The target is a bacterial DUF7723 domain-containing protein: MPDIKSIADGADIIVNGYAFTRKDDCIHVLNLNSPDKAVVFSLDGEVLETTMDDIELSIASRYLKQNLKFMED

The starting binder is a nanobody (VHH): QWQLVESGGGLVQAGGSLRLSCTASGFPIRRAAVGWYRQTAGNEREWVAFITPLSGTYYADSVKGRFTISRDNAKNTVYLQMNSLKPEDTAVYYCAAWDGSSDDASWGQGTPVTVSS

This is the structural model for those sequences.
Amino acid sequence: MPDIKSIADGADIIVNGYAFTRKDDCIHVLNLNSPDKAVVFSLDGEVLETTMDDIELSIASRYLKQNLKFMED
Amino acid sequence: QWQLVESGGGLVQAGGSLRLSCTASGFPIRRAAVGWYRQTAGNEREWVAFITPLSGTYYADSVKGRFTISRDNAKNTVYLQMNSLKPEDTAVYYCAAWDGSSDDASWGQGTPVTVSS
Repeated sequence: MPDIKSIADGADIIVNGYAFTRKDDCIHVLNLNSPDKAVVFSLDGEVLETTMDDIELSIASRYLKQNLKFMED
Repeated sequence: QWQLVESGGGLVQAGGSLRLSCTASGFPIRRAAVGWYRQTAGNEREWVAFITPLSGTYYADSVKGRFTISRDNAKNTVYLQMNSLKPEDTAVYYCAAWDGSSDDASWGQGTPVTVSS
């Protein structure tokens, strides 16, 4: 496993094992428990790319919508 | 069956640069998350950098701004560009990959880097 603690410490938000990091005009999400599972969202919450299945993606999307205001400049 | 091979290590003066390579055989690197780690004698491996299958990158604070991780899926290779090297960067560097088929990472054999003052 990558260093989950160090990655988590650098994230903007941690929700239930998912690290959310804003990079330019995108939000990068990493599953800290399965680091091959990731998604890139637009700032509007649209999925741009993902390695997650539909169930995991819906969970990550819900966490994003609940927390998006904390990631805005 | 499937392997990772690190290369590009060597001796370099402080302030210099090296590029490490991690080449996979037996599986496609494009589907893997890949990390670089380093280890000095008598110590645990220290995480250095990480790249997701979607090319998201993460760095330890000690290397942020100096090291860059990248991938070239056509060559099945992940790189670590190390700039502004310091003597404390001296270590054996390892790459490790997670492709979702196992809970355990696949590890390379390591490539030594020595930074002299």

The site spans the target's N-terminus and the helix carrying Ser6 and Ile7, a strand surface including Leu30, Ala38 and Val40, and a loop containing Pro35 and Asp36. The binder's framework residues Tyr37 and Trp47 meet the N-terminal region, CDR2 covers the strands, and CDR1 and CDR3 approach the loop. Numbering is sequential along each chain and follows no antibody scheme. Substituted residues always belong to the binder, and the residues they contact to the target.

All structures and binding outcomes here come from prediction, and none has been measured.

## Round 1

Pro53Lys replaces a CDR2 proline resting against target Asp36 and Thr51, while Asp99Asn neutralizes a CDR3 residue that grazes Asp36. The pair is predicted to strongly disfavor complex formation, so the starting sequence remains the working design. No reliable binding arrangement emerges, leaving no contacts from which to apportion blame.

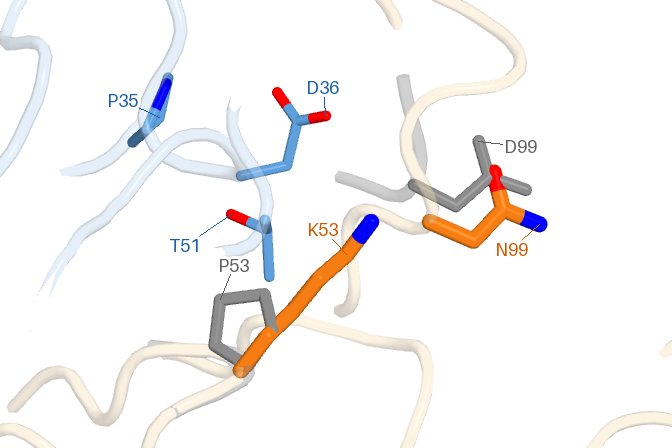
Pro53Lys and Asp99Asn, with old side chains in gray, new ones in orange, and target Pro35, Asp36 and Thr51 in blue. In every panel, a dashed line is a polar contact in that particular model; the discussion ignores those that don't recur across predictions.

## Round 2

Phe50Ile, Gly56Asn and Tyr58Thr all alter CDR2. Phe50 contacts target Pro2, Ile7, Leu30 and Pro35, Gly56 brushes His28, and Tyr58 lies against Ile7 and Leu30. The predicted outcome for target engagement is a large loss, and the set is dropped. The complex cannot be modelled with confidence. Removing both aromatic rings may leave the target's hydrophobic Ile7 and Leu30 poorly covered.

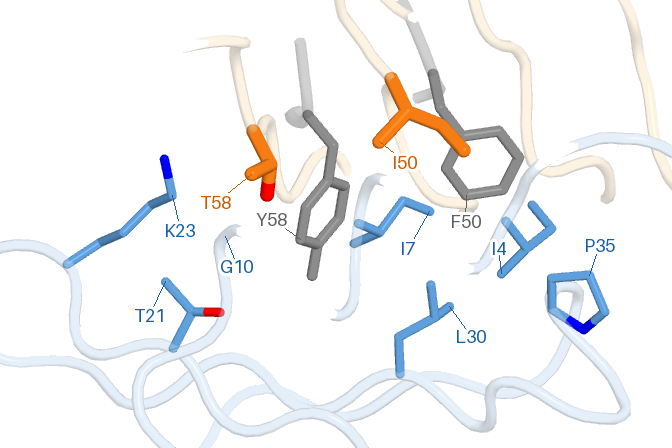
Phe50Ile and Tyr58Thr, with target residues including Ile7, Leu30 and Pro35.

## Round 3

Consider Ala33Gly, which removes a CDR1 methyl group lying against target Pro35, and Asp99Arg, which reverses a charge at the fringe of Asp36. Together they are predicted to improve binding, and both enter the working design.

Gly33 only skims Pro35 and Asp36, and Arg99 stays marginal to Asp36. Elsewhere, binder Phe50 and Trp98 gain target Ile4, Trp98 leaves Pro2, and the backbone of binder Gly100 hydrogen bonds to Ser34. Less bulk and a friendlier charge beside the acidic loop may let the binder settle differently, though neither substitution is tested alone.

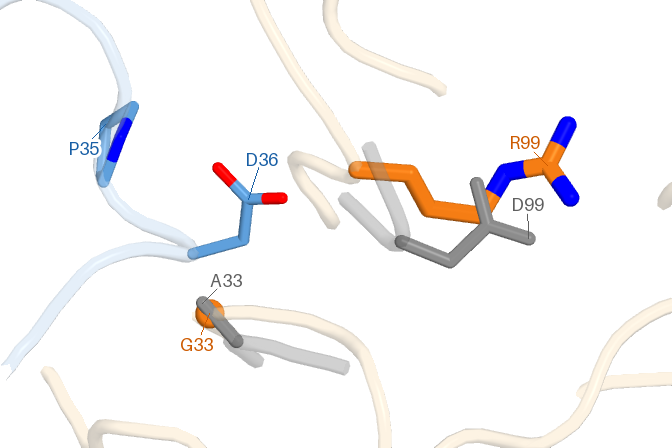
Ala33Gly and Asp99Arg beside target Pro35 and Asp36.

## Round 4

Trp98Phe shrinks a CDR3 ring that contacts target Ile4 and Pro35. It is predicted to leave complex formation essentially unaffected and is not adopted. Phe98 keeps Pro35 and trades Ile4 for Pro2, plausibly an even exchange of nonpolar surface.

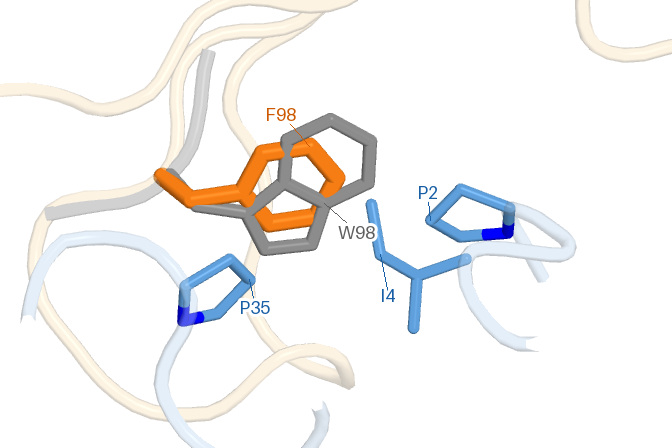
Trp98Phe with target Pro2, Ile4 and Pro35.

## Round 5

Tyr58Arg replaces a ring now lying against target Ile7 and Lys23, and Asp103Glu lengthens a CDR3 residue that scarcely reaches Met1. The computed outcome for engagement is a loss, so neither is kept.

Arg58 contacts Ile7, Gly10 and Ala11 and hydrogen bonds to Thr21 and the Ile7 backbone, while Glu103 finds no stable partner. Extra hydrogen bonds need not help: they may fail to repay the cost of taking a charged group out of water.

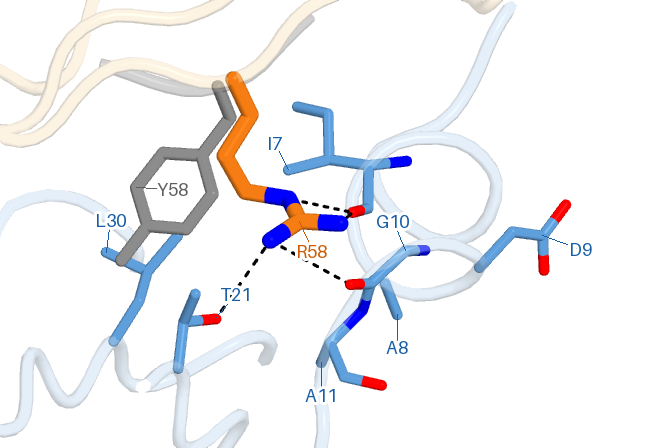
Tyr58Arg, with target residues including Ile7, Gly10, Ala11 and Thr21.

## Round 6

Consider Leu54Phe with Trp98Phe. Leu54, in CDR2, sits on target Ala38, Val39, Glu49, Thr50 and Thr51, and Trp98 on Ile4 and Pro35. The pair is expected to worsen binding and is set aside.

Phe54 exchanges Val39 for Val40, Phe98 keeps the tryptophan's partners, and binder Tyr58 loses Lys23. Since Trp98Phe alone is neutral in this background, suspicion falls on Phe54 or on the combination.

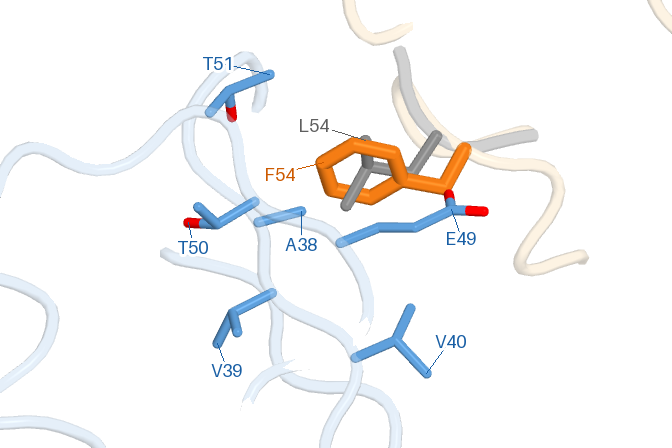
Leu54Phe against target Ala38 to Val40 and Glu49 to Thr51.

## Round 7

Gly56Leu adds a side chain where CDR2 only brushes target His28. The substitution is predicted to favor complex formation and joins the working design.

Leu56 lies across Thr21, Lys23 and His28. Binder Tyr58 gains Gly10 and a hydrogen bond to Thr21, although it and binder Thr57 release Lys23, and binder Pro53 releases Thr51. Leucine probably covers surface that glycine leaves open. Even polar residues offer such surface, through a threonine methyl, a lysine's carbon chain or a histidine's ring face.

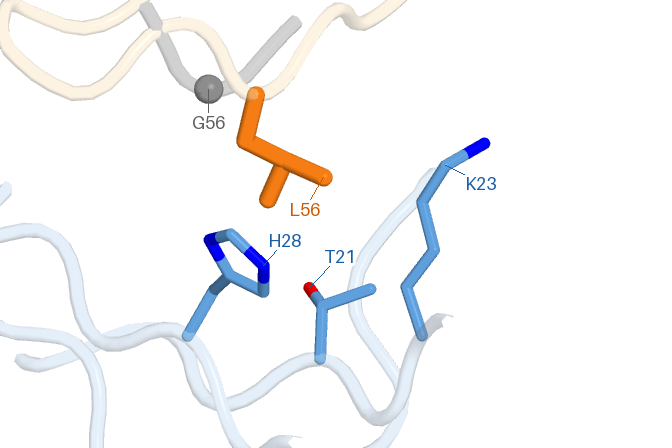
Gly56Leu with target Thr21, Lys23 and His28.

## Round 8

Trp98Phe returns, now alongside Leu56, with the tryptophan still against target Ile4 and Pro35. The predicted outcome for engagement is a loss, and Trp98 stays.

Phe98 holds both partners and adds Pro2. Farther away, binder Leu56 loses Thr21 and Lys23, Tyr58 swaps Gly10 for Leu30, and Pro53 regains Thr51. The smaller ring may shift the binder at the expense of contacts that are absent in round 4.

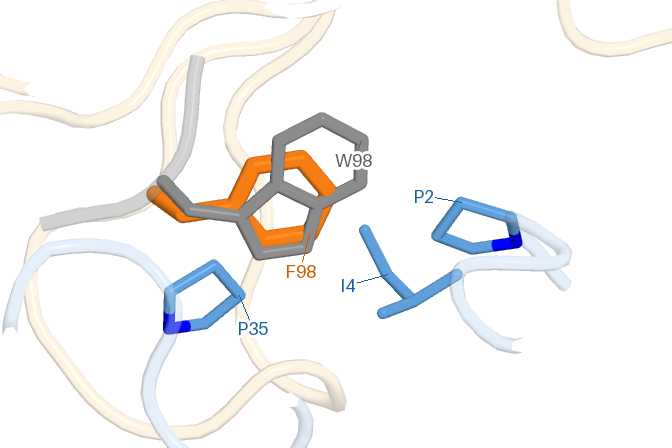
Trp98Phe near target Pro2, Ile4 and Pro35.

## Round 9

Consider Leu54Asn and Leu56His, which make CDR2 more polar. Leu54 now covers target Ala38, Val39, Val40, Glu49 and Thr50, and Leu56 covers Thr21, Lys23 and His28. Predicted binding worsens sharply, and both leucines stay.

Asn54 hydrogen bonds to the Val39 backbone but loses Thr50, His56 loses Thr21, and binder Tyr58 parts from Gly10 and Thr21. New contacts near the target's N-terminus apparently cannot make up for the poorer nonpolar cover on the strands.

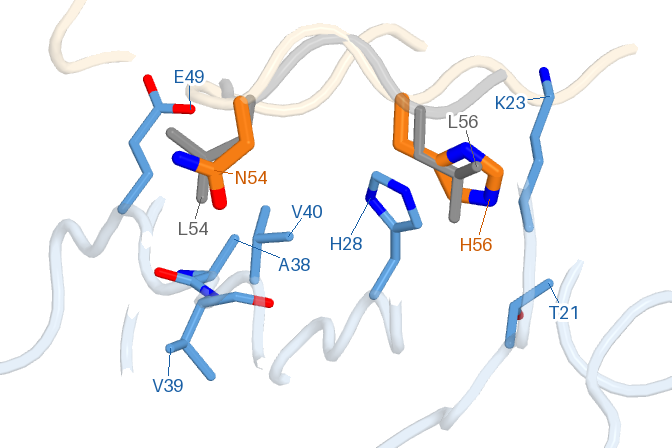
Leu54Asn and Leu56His, with target residues including Lys23, His28, Val39 and Val40.

## Round 10

Tyr58Leu removes a ring that touches target Ile7 and Gly10 and hydrogen bonds to Thr21, while Trp98Phe changes the ring over Ile4 and Pro35. In the prediction, the pair leaves complex formation about the same, and the working design stands.

Leu58 retains only Gly10, and Phe98 keeps both partners. These contacts do not explain why the pair fares better than Trp98Phe alone, but the Thr21 hydrogen bond appears dispensable here.

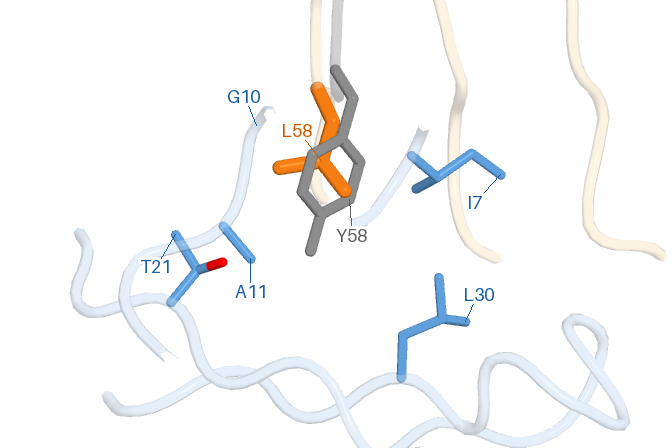
Tyr58Leu, with target residues including Ile7, Gly10 and Thr21.

## Round 11

Leu54Glu comes with Arg99Tyr and Asp103Phe. Leu54 occupies the strand patch around target Val40 and Glu49, Arg99 grazes Asp36, and Asp103 has no lasting contact. The modelled outcome for engagement is a large loss, and all are discarded.

No dependable complex is obtained. A carboxylate on a partly hydrophobic patch beside Glu49 is a plausible cause, though the CDR3 substitutions may contribute.

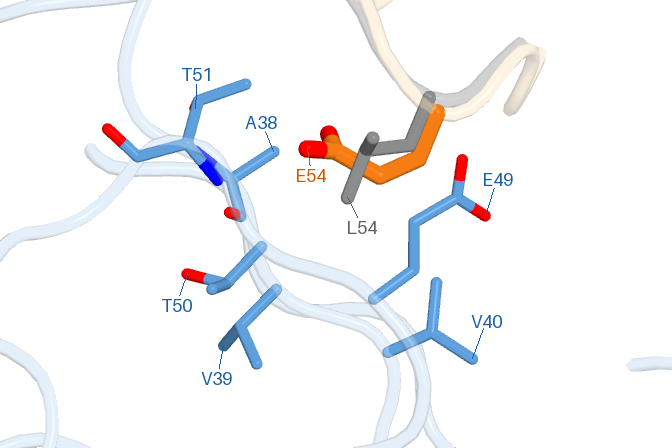
Leu54Glu, overlaid on the working design's pose, with target Ala38 to Val40 and Glu49 to Thr51.

## Round 12

Consider Ala32Lys, Leu56Ile and Trp98Asn. Ala32, in CDR1, just reaches target Asp36, Leu56 spans Thr21, Lys23 and His28, and Trp98 meets Ile4 and Pro35. Binding is predicted to worsen greatly, so none is carried forward.

Lys32 remains peripheral, Ile56 contacts His28 and Val40, and Asn98 contacts Pro35 and Asp36. Despite new hydrogen bonds elsewhere, binder Phe50 loses Ile7 and binder Thr52 loses Leu30, suggesting that the central hydrophobic fit is disturbed.

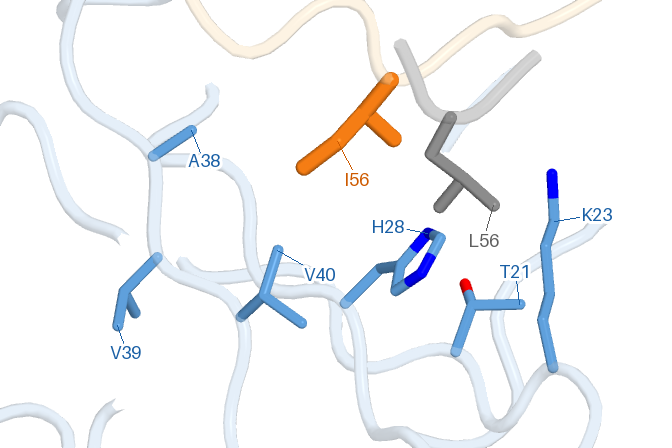
Leu56Ile, with target residues including Thr21, Lys23, His28 and Val40.

## Round 13

Thr52Ile, Leu54His and Leu56Tyr change the CDR2 residues facing target Leu30, the Val40 patch and the Thr21, Lys23 and His28 surface, respectively. They are computed to strongly disfavor complex formation and are dropped.

Ile52 adds Ala38, and His54 hydrogen bonds to the backbone at Ala38, Thr50 and Thr51. However, Tyr56 misses Thr21, and binder Tyr58 loses Gly10 and Thr21. As in round 9, polar replacements for the leucines seem to cost more than their hydrogen bonds return.

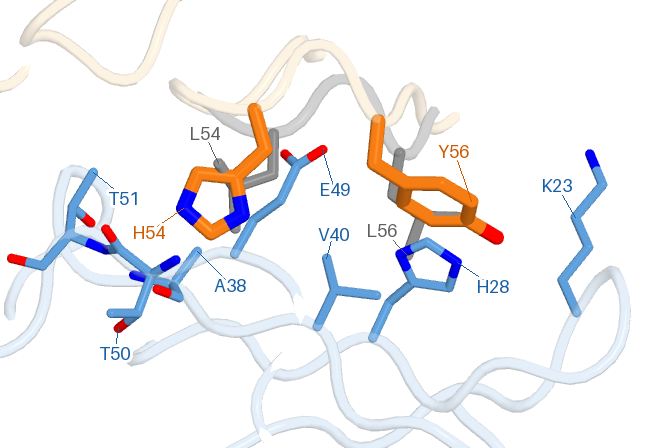
Leu54His and Leu56Tyr, with target residues including Lys23, His28, Ala38, Thr50 and Thr51.

## Round 14

Leu56Gly strips the side chain spanning target Thr21, Lys23 and His28, and Tyr58Asp replaces the ring at Ile7, Gly10 and Thr21. Ser102Ala alters a CDR3 residue touching Asn33 and Pro35. The predicted outcome for engagement is a large loss, and the working design is unchanged.

Gly56 and Asp58 make only glancing contact. Ala102 preserves serine's contacts, including a hydrogen bond between its backbone and that of Asn33, so the damage probably lies in CDR2.

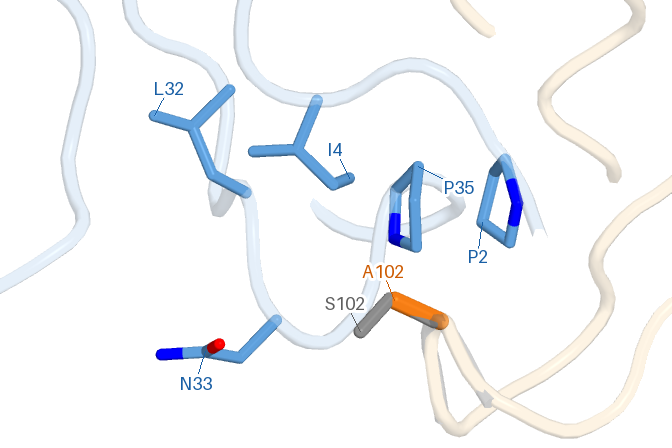
Ser102Ala, with target residues including Leu32, Asn33 and Pro35.

## Round 15

Consider Pro53Met, which puts a long, flexible side chain where proline rests on target Asp36. It is predicted to worsen binding severely and is not kept.

Met53 holds Asp36 and adds Thr51, so the contacts alone do not explain the loss. Long side chains may be hard to accommodate here, which would also fit the lysine of round 1.

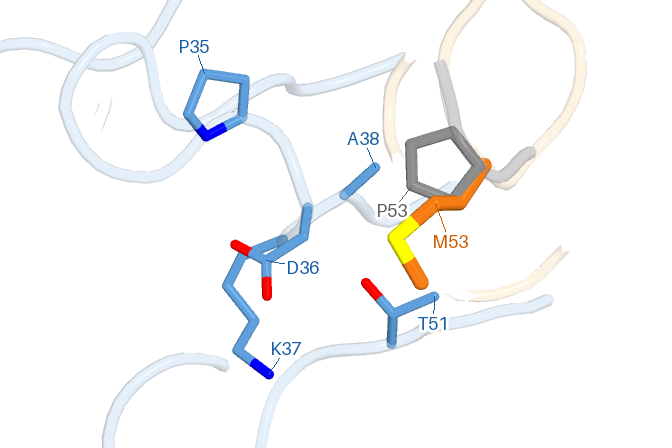
Pro53Met with target Pro35 to Ala38 and Thr51.

## Round 16

Leu54Phe and Leu56Phe enlarge the leucines on the target's Val40 and His28 patches, while Tyr58Leu shrinks the residue at Ile7, Gly10 and Thr21. The set is expected to strongly disfavor complex formation and is discarded.

Phe54 trades Val39 for Thr51, Phe56 keeps leucine's partners, Leu58 holds only Gly10, and binder Thr52 loses Leu30. All the new residues are hydrophobic, so the distribution of bulk along CDR2 may be the problem.

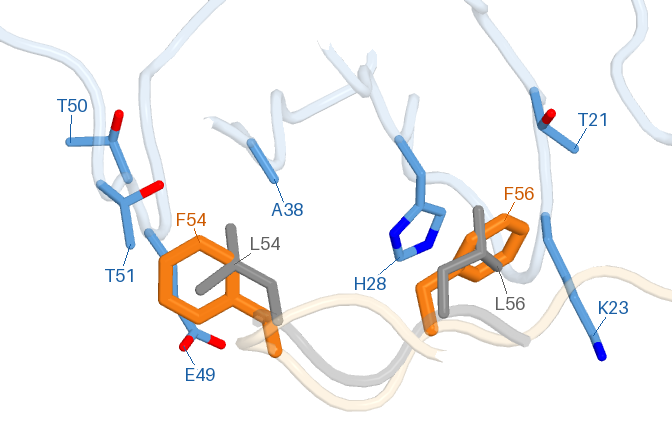
Leu54Phe and Leu56Phe, with target residues including Thr21, His28, Ala38 and Thr51.

## Round 17

Arg31Lys alters a CDR1 residue at the edge of target Asp36. Phe50Ser removes the ring against Ile4, Ile7, Leu30 and Pro35, and Ser102His enlarges the residue beside Asn33 and Pro35. The computed outcome for engagement is a large loss, and none is retained.

The binder cannot be placed reliably. Losing Phe50 echoes round 2, although crowding by His102 is also possible.

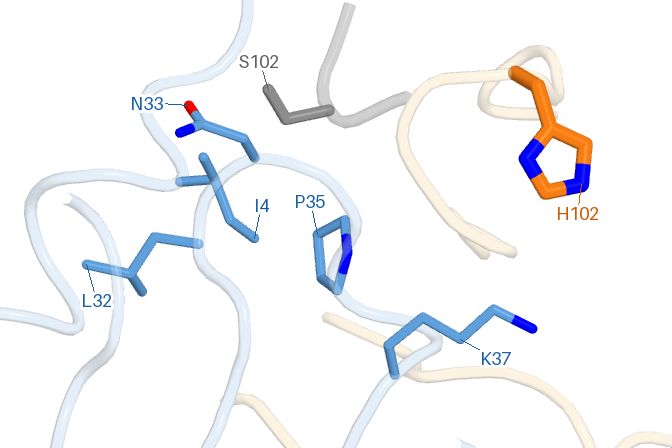
Ser102His, overlaid on the working design's pose, with target residues including Leu32, Asn33 and Pro35.

## Round 18

Consider Pro53Val, Leu54Phe and Trp98Tyr. Pro53 touches target Asp36, Leu54 covers Ala38 to Val40, Glu49 and Thr50, and Trp98 meets Ile4 and Pro35. Predicted binding improves, and all three enter the working design.

Val53 adds Thr51, Phe54 trades Val39 for Thr51, and Tyr98 keeps Pro35 while moving from Ile4 to Met1. Phe54 makes the same contacts in rounds 6 and 16, so context appears to matter. A compact valine next door may help seat the ring, but no single substitution can take the credit.

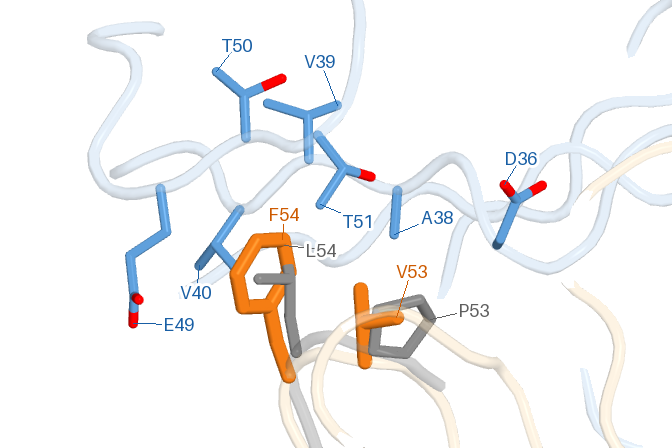
Leu54Phe and Pro53Val, with target residues including Asp36, Ala38, Val40 and Thr51.

## Round 19

Leu56Phe places a ring where leucine spans target Thr21, Lys23 and His28. It is predicted to leave complex formation largely unaffected, and Leu56 stays.

Phe56 keeps the same partners, while binder Phe50 and Tyr98 pick up Ile4. Either hydrophobic side chain seems able to cover this surface.

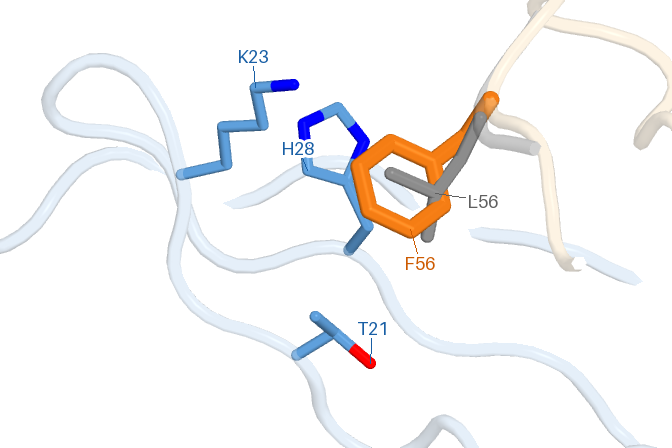
Leu56Phe with target Thr21, Lys23 and His28.

## The resulting design

The best design overall comes from round 18: QWQLVESGGGLVQAGGSLRLSCTASGFPIRRAGVGWYRQTAGNEREWVAFITVFSLTYYADSVKGRFTISRDNAKNTVYLQMNSLKPEDTAVYYCAAYRGSSDDASWGQGTPVTVSS

It carries Ala33Gly, Pro53Val, Leu54Phe, Gly56Leu, Trp98Tyr and Asp99Arg. Its interface is modelled with confidence, and its predicted binding is far better than that of the starting nanobody.

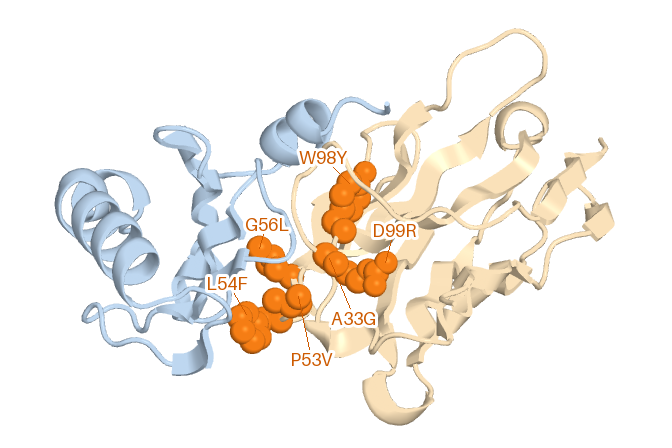
The whole final complex, with the target in pale blue, the binder in pale orange, and side chains that differ from the start as orange spheres.

The predictions favor a largely nonpolar CDR2 face. Binder Phe50 bridges target Ile7, Leu30 and Pro35, supported by Thr52. Position 54 suits leucine on the Ala38 and Val40 patch, or phenylalanine when accompanied by Val53 and Tyr98. Position 56 suits leucine or phenylalanine across target Thr21, Lys23 and His28, and leucine there is the only improvement traced to a single substitution. Position 53 favors compact proline or valine, and position 58 tyrosine, with leucine tolerated in one setting.

Around this center, framework Tyr37, Trp47 and Trp107 cover the target's N-terminal region. An aromatic residue at binder position 98 meets target Pro35, with phenylalanine the less dependable choice, and the backbones of binder Gly100 and Ser102 hold the same loop. Binder Gly33 and Arg99 are favored as a pair near target Asp36.

The predictions disfavor long side chains at position 53, smaller replacements for Phe50, polar residues at 54 and 56, and charge at 58, although most of that evidence comes from combined substitutions. They favor well-fitted nonpolar cover over extra hydrogen bonds gained at its expense.